# Substitutions in a nanobody designed against VapC

The target is the bacterial ribonuclease VapC, or a domain of it: MTVFLDTNLLVYAQSRDAKSETARQIILEGGVISVQVLNEFTSVLRRKFSMTWDELAEALDDVRTALDTIRPIDLETHSAAVELAREHGLNFYDALIVAAALEAGCDQLLTEDMQAGRRINGLAIVNPFRR

The starting binder is a 120-residue nanobody: QVQLQESGGGSVQAGGSLRLSCVASGSPLSQYKMDWYRQAPGKQRELVAGISLLGRTKYGDFVKGRFTISRDNAKNTVYLQMDSLKPEDTAVYYCAAIETPRSSEDGIYWGHGTQVTVSS

In silico complex, binder last:
């Protein structure tokens, strides 16, 4: 089983939230992300947590070390995301994550922000913080 | 807040080994980046080793593969295995717990230190 991780799991892993320990455990079990997830993670750490670039470099190195697979985003991914957003009523960046997860052949997308229990083209949307 | 207590220091001959322990109480160690620092008489405190929230390690240049940091979250303990010790490693060794993300109060919590003495 191959899982794709949404940005908020990475953000929780750098937080002192009730969900942070669970997020760290999930990341340590491995998974797939895209460069877009990494871009969003970088933006959130700068804006929300006011991390210095040195602190941010450490957090990014943590993610790169823990997750063996970080996939690029290309024109094909973008085109698929546009179609998914239109077809399923997703905001674009959610659709981009779904598109990347489908291209990677993932069985599940772990996210808090999309409707759990939903299935998009064989990809199961799972909220790992709920049963 | 987290409280830290180091142990495992002592005297050893050059080429010997020591294992330092840092036991945390008051908070789960898994919530912190953990560092070991050292300070020799007349010198500034310097980073020896660090371990991140996700287990990534880093070392001061002087370590040159001789030391290994690890953590055991179940025992709320971080370790520093020190091998091939040299007289210049003589110092007081401190563990530090670093909050991530930083709260409105910038949280770095220090242990009391443990003495390491390496004789020739």

The site is mostly helical. It combines acidic target residues (Glu21, Glu55, Glu58, Asp61, Asp62), basic ones (Arg16, Arg24) and hydrophobic ones such as Ile27, Leu28 and Phe49. All three binder CDRs contact it. Numbering is sequential along each chain and follows no antibody scheme.

All structures and binding effects described here are computed, not measured. Each variant is made from the best design so far, called the reference, and compared with it.

## 1. T100D

The predicted effect of T100D is reduced target engagement. Binder Thr100, in CDR3, only grazes target Gln14, Ser15, Arg16 and Met51, yet the aspartate variant has no reliable pose. A charge may be costly to accommodate here, even with Arg16 nearby. The starting design remains the reference.

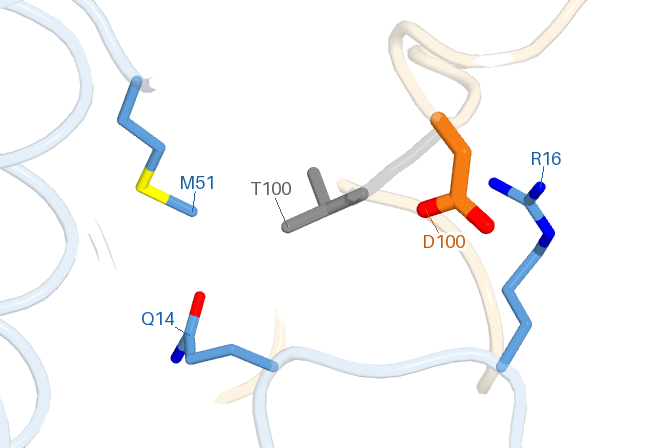
T100D overlaid on the earlier pose near Gln14, Arg16 and Met51, with the old side chain gray, the new one orange and target residues blue. Dashes in these pictures mark polar contacts in a single prediction; only those that persist from model to model count as bonds in the text.

## 2. S52A

Under S52A, predicted affinity rises. Binder Ser52, in CDR2, hydrogen-bonds to target Asp62, whereas alanine simply packs against it. The backbones of binder Leu53 and Gly55 gain hydrogen bonds to Asp62, and binder Leu54 reaches target Ala66. Removing the hydroxyl may let the loop settle around the carboxylate. This variant becomes the reference.

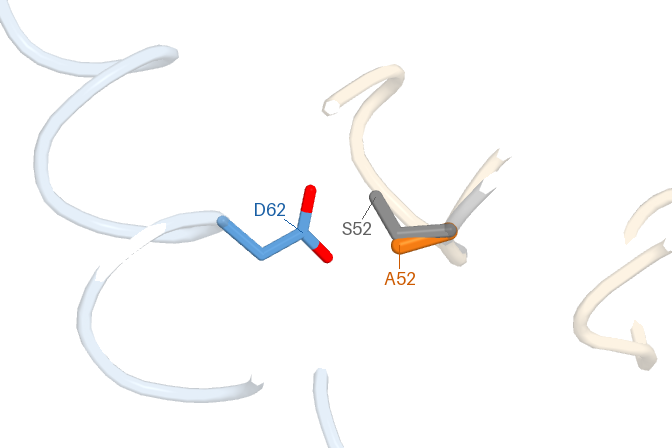
S52A beside target Asp62.

## 3. L54I

In the presence of L54I, modelled binding is greatly diminished. Binder Leu54, in CDR2, lies against target Arg24, Ile27, Leu28, Asp62, Val63 and Ala66, and its backbone bonds to Asp62. The variant cannot be placed with confidence. Isoleucine is equally hydrophobic but branches nearer the backbone, which suggests that shape matters in this pocket. Leucine stays.

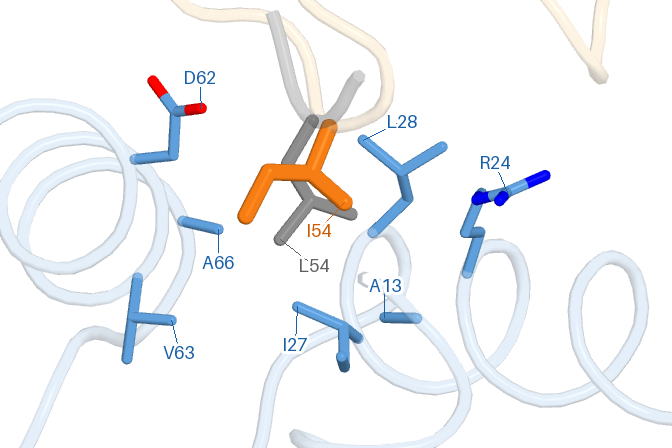
L54I among target Ala13, Arg24, Ile27, Leu28, Asp62, Val63 and Ala66.

## 4. R102P

R102P leaves predicted binding essentially where it was. Binder Arg102, in CDR3, makes only marginal contact with target Glu55 in this reference, while proline rests against Met51 and Glu55. The backbone of binder Thr100 gains a hydrogen bond to target Arg16, and binder Glu99 loses its packing there. These changes may offset one another, and the substitution is not kept.

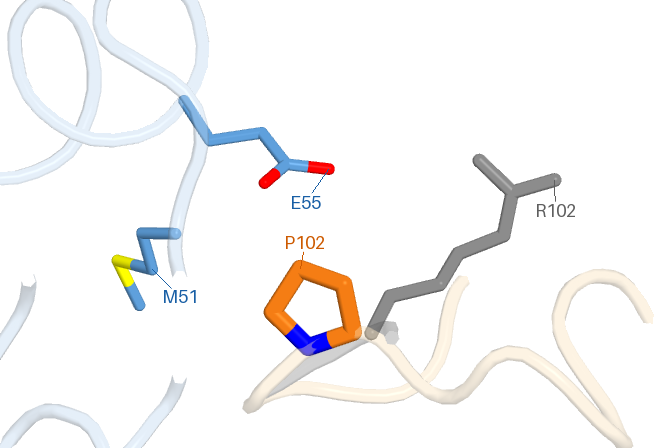
R102P near target Met51 and Glu55.

## 5. R56H

The R56H variant shows enhanced predicted binding. Binder Arg56, in CDR2, packs against target Asp61, Asp62 and Thr65. Histidine keeps the contacts with both aspartates, including the backbone bond to Asp62, and hydrogen-bonds to Thr65. Binder Lys33 also gains packing on target Glu58. A compact polar ring may suit this spot better than a long, flexible cation. The reference now carries S52A and R56H.

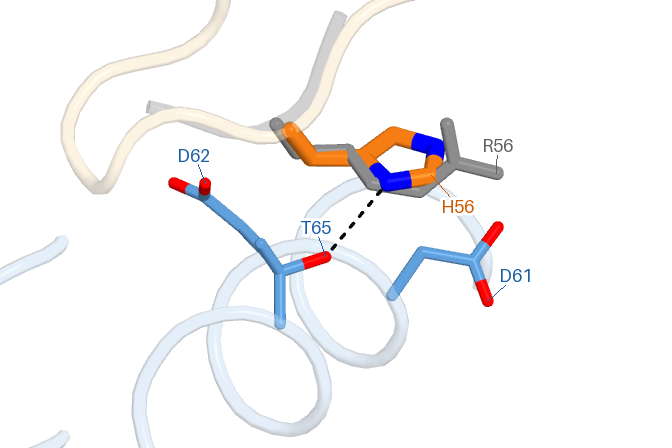
R56H with target Asp61, Asp62 and Thr65.

## 6. L53I

With L53I, computed target engagement is reduced. Binder Leu53, in CDR2, touches target Gln14 and Arg24. Isoleucine retains Arg24 and the backbone bond to Asp62 but loses Gln14 in this model, and binder Pro101 loses its backbone bond to target Arg16. The altered branching may subtly shift how the loops sit. Leu53 is retained.

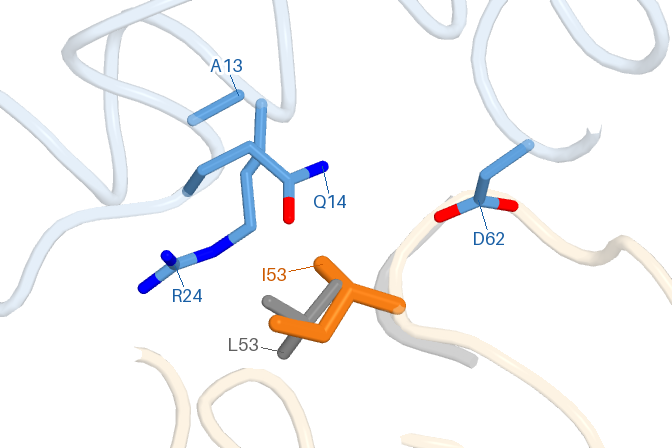
L53I near target Ala13, Gln14, Arg24 and Asp62.

## 7. G55P

Under G55P, predicted affinity falls sharply. Binder Gly55 contributes a backbone hydrogen bond to target Asp62, and no dependable pose emerges with proline. Proline lacks an amide hydrogen and restricts backbone geometry, either of which could disrupt this CDR2 turn. Glycine stays.

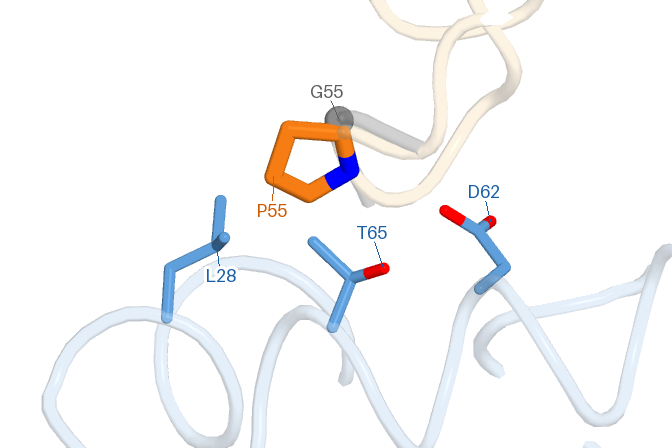
G55P overlaid on the earlier pose, with target Leu28, Asp62 and Thr65.

## 8. E99I

In the presence of E99I, modelled binding appears unaffected. Binder Glu99, in CDR3, forms a salt bridge with target Arg16 in the starting design but only packs against it in this reference, and isoleucine hardly reaches it. Binder Gln31 gains hydrogen bonds to Arg16, while binder Pro101 loses its own and picks up target Met51. The acid seems dispensable, but the reference is unchanged.

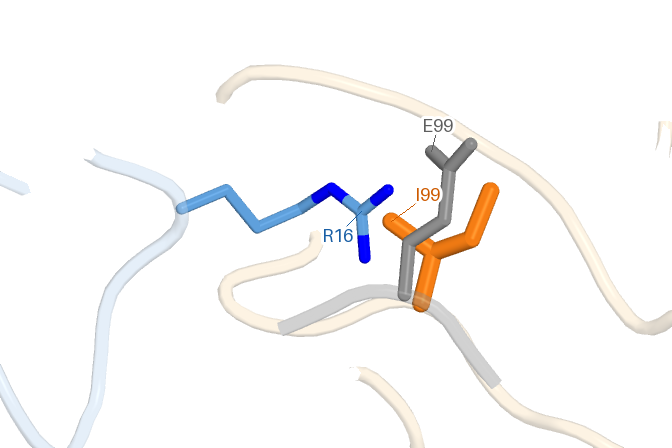
E99I beside target Arg16.

## 9. K33Q

K33Q pushes predicted binding steeply downward. Binder Lys33, in CDR1, packs against target Glu58 and forms a salt bridge with it. Glutamine is shorter and neutral, and the variant's pose is uncertain. The lost charge pair is a likely cause, and lysine is kept.

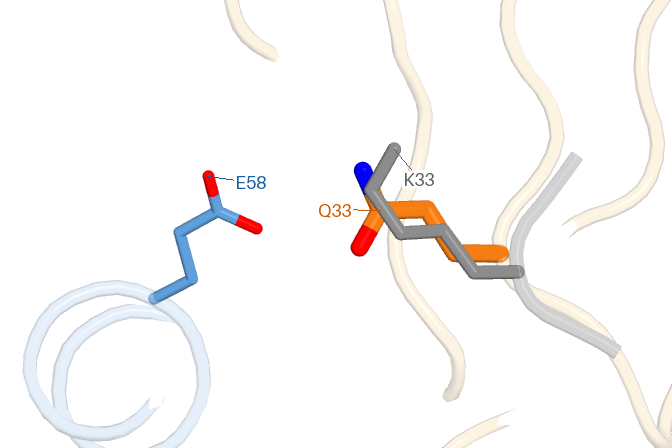
K33Q beside target Glu58.

## 10. K58R, E99Y and S103E

The variant with K58R, E99Y and S103E shows diminished predicted binding. Binder Arg58, in CDR2, preserves the lysine's salt bridge to target Glu58. In CDR3, Tyr99 packs on target Arg16 as glutamate does, and Glu103 skims Arg16 as serine does. These contacts do not explain the decline, and no single substitution can be blamed. None is carried forward.

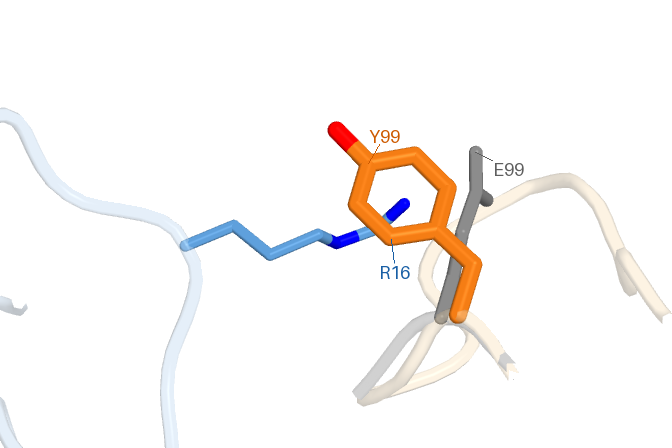
E99Y beside target Arg16.

## 11. E99L, T100V and P101I

The combined effect of E99L, T100V and P101I is improved predicted engagement. In CDR3, Leu99 keeps the packing on target Arg16. Val100 remains peripheral, brushing target Gln14, Met51 and Ala59 where threonine brushes Gln14, Ser15 and Arg16. Binder Pro101 packs on target Ser15 and Phe49 and has a backbone bond to Arg16. Ile101 instead packs on Gln14, Leu45 and Phe49 and forms a backbone-to-backbone hydrogen bond with Gln14.

Elsewhere, binder Gln31 packs on Arg16, Tyr32 hydrogen-bonds to it, and Arg102 forms a salt bridge with target Glu55. Binder Lys33 loses its packing on target Glu58 but keeps the salt bridge. Added hydrophobic contact and a freed backbone amide at position 101 plausibly help, although no substitution is isolated. All three enter the reference.

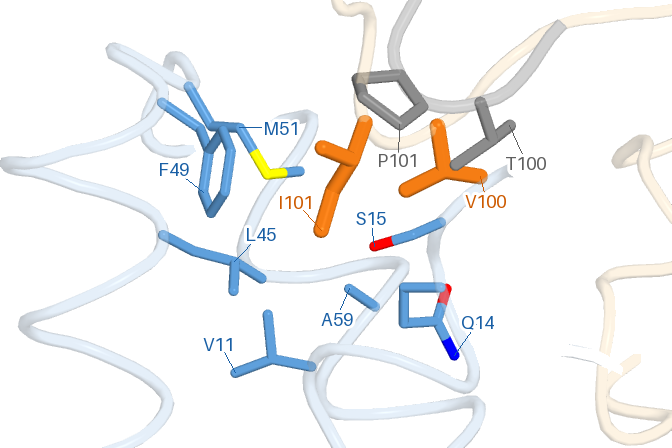
P101I and T100V with target Val11, Gln14, Ser15, Leu45, Phe49, Met51 and Ala59.

## 12. Y32M, K33R and L53F

Under Y32M, K33R and L53F together, predicted affinity drops markedly, and the model finds no convincing pose. Methionine lacks the hydroxyl of binder Tyr32, which hydrogen-bonds to target Arg16. Arginine keeps the charge of binder Lys33 but may meet target Glu58 differently. Phenylalanine adds bulk where binder Leu53 touches target Gln14 and Arg24. Any of these could contribute, and all are discarded.

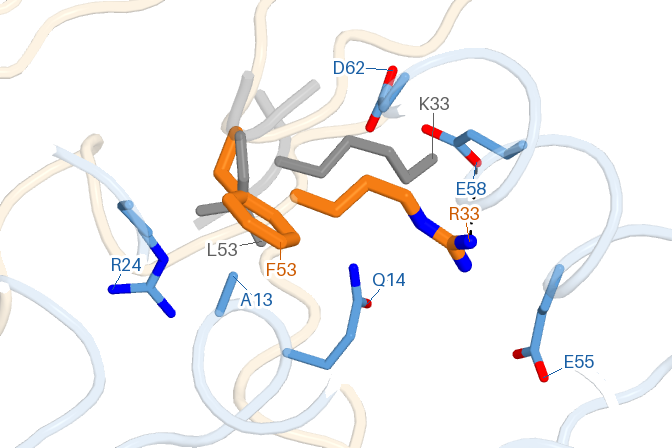
L53F and K33R with target Ala13, Gln14, Arg24, Glu55, Glu58 and Asp62.

## 13. R102P

In the presence of R102P, now on the revised CDR3, modelled binding again appears unaffected. Binder Arg102 gives up its salt bridge to target Glu55, and proline makes no lasting contact. Binder Val100 and Ile101 gain packing on target Gln14 and Ser15, respectively. The bridge seems either minor or readily compensated. The reference keeps arginine.

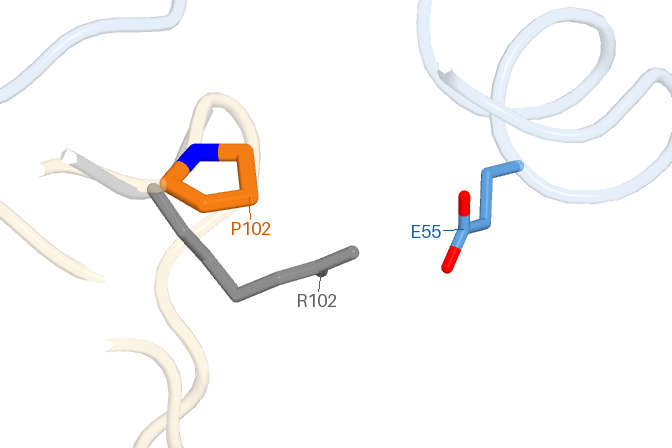
R102P near target Glu55.

## 14. L54M

L54M drives predicted binding far down. Methionine touches the same target residues as binder Leu54, which now include Ala13, and keeps the backbone bond to Asp62. Binder His56 loses packing on target Thr65, while Lys33 regains it on target Glu58. These small differences do not account for so large a loss, though the flexible, unbranched chain may fit the pocket less well. Leucine stays.

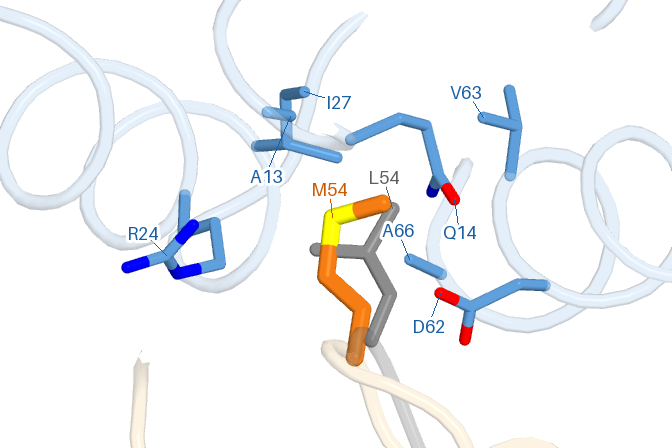
L54M among target Ala13, Gln14, Arg24, Ile27, Asp62, Val63 and Ala66.

## 15. L54T

The L54T variant shows greatly diminished predicted binding. Its pose is unreliable, so new contacts cannot be assigned. Threonine is smaller and more polar than binder Leu54 and branches near the backbone, so it probably cannot fill the pocket beside target Ile27, Leu28 and Val63. The reference is unchanged.

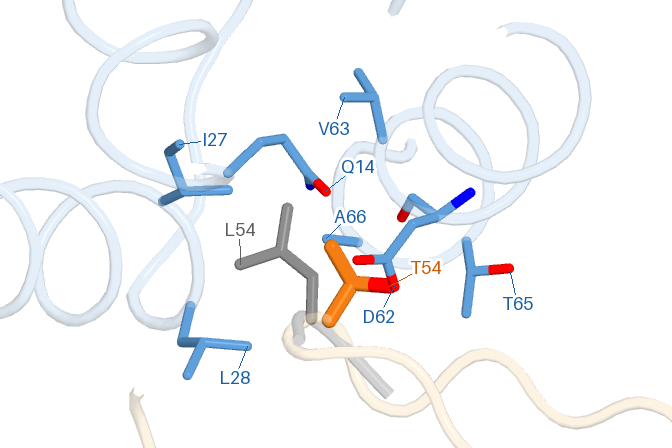
L54T overlaid on the earlier pose, with target Gln14, Ile27, Leu28, Asp62, Val63, Thr65 and Ala66.

## 16. S30Q, L53I and L54F

Together, S30Q, L53I and L54F severely reduce computed target engagement. Binder Ser30, in CDR1, hydrogen-bonds to target Glu21 and, through backbone, to Arg24, whereas glutamine only grazes them. Ile53 keeps the leucine's contacts this time, including target Gln14. Phe54 retains most pocket contacts but loses target Val63, and binder His56 loses both its hydrogen bond and its packing with target Thr65.

New packing by binder Lys33 on target Glu58, and by Val100 on target Gln14 and Met51, does not compensate. The aromatic ring may displace CDR2, but the three effects cannot be separated. None of the substitutions is kept.

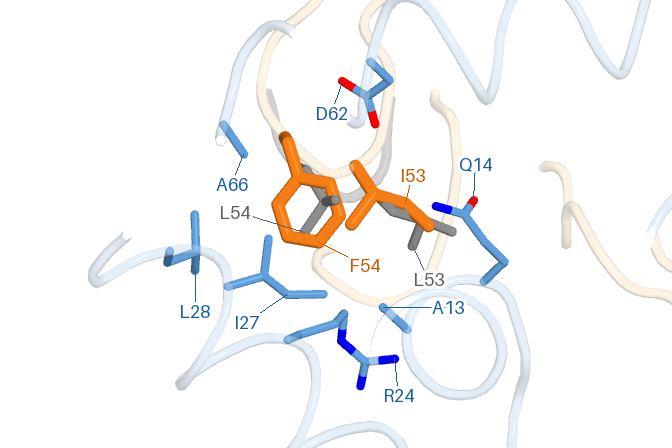
L54F and L53I with target Ala13, Gln14, Arg24, Ile27, Leu28, Asp62 and Ala66.

## Final design and requirements of the site

The best design is variant 11, which carries S52A, R56H, E99L, T100V and P101I. It is predicted to bind far better than the starting design, with a confidently modelled interface.

Its sequence is: QVQLQESGGGSVQAGGSLRLSCVASGSPLSQYKMDWYRQAPGKQRELVAGIALLGHTKYGDFVKGRFTISRDNAKNTVYLQMDSLKPEDTAVYYCAAILVIRSSEDGIYWGHGTQVTVSS

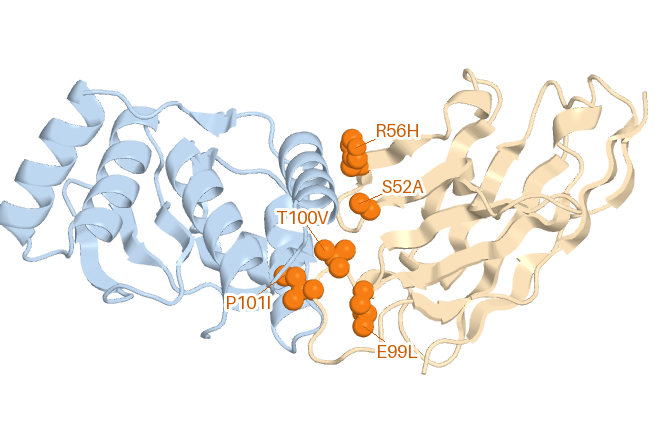
The final complex, with the target pale blue, the binder pale orange and side chains that differ from the start as orange spheres.

The predictions favor an interface centered on CDR2. Binder Leu54 fills the pocket formed by target Ala13, Arg24, Ile27, Leu28, Asp62, Val63 and Ala66, while the backbone of binder residues 53 to 56 hydrogen-bonds to Asp62. The preferred loop has a small nonpolar alanine at 52, leucine at 53, glycine at 55 and, at 56, a histidine that bonds to target Thr65.

Around this core, the models favor keeping binder Lys33 paired with target Glu58. Binder Lys58 shares that partner, and binder Ser30 and Tyr32 hydrogen-bond to target Glu21 and Arg16, although these three are never varied alone. In CDR3, the hydrophobic Leu99, Val100 and Ile101 are favored as a set, with Ile101 against target Leu45 and Phe49. Charge at binder positions 99 and 102 appears optional.

The predictions argue against replacing binder Leu54, even with a similar hydrophobic residue. They also disfavor isoleucine at 53, proline at 55, aspartate at 100 and a neutral glutamine in place of Lys33.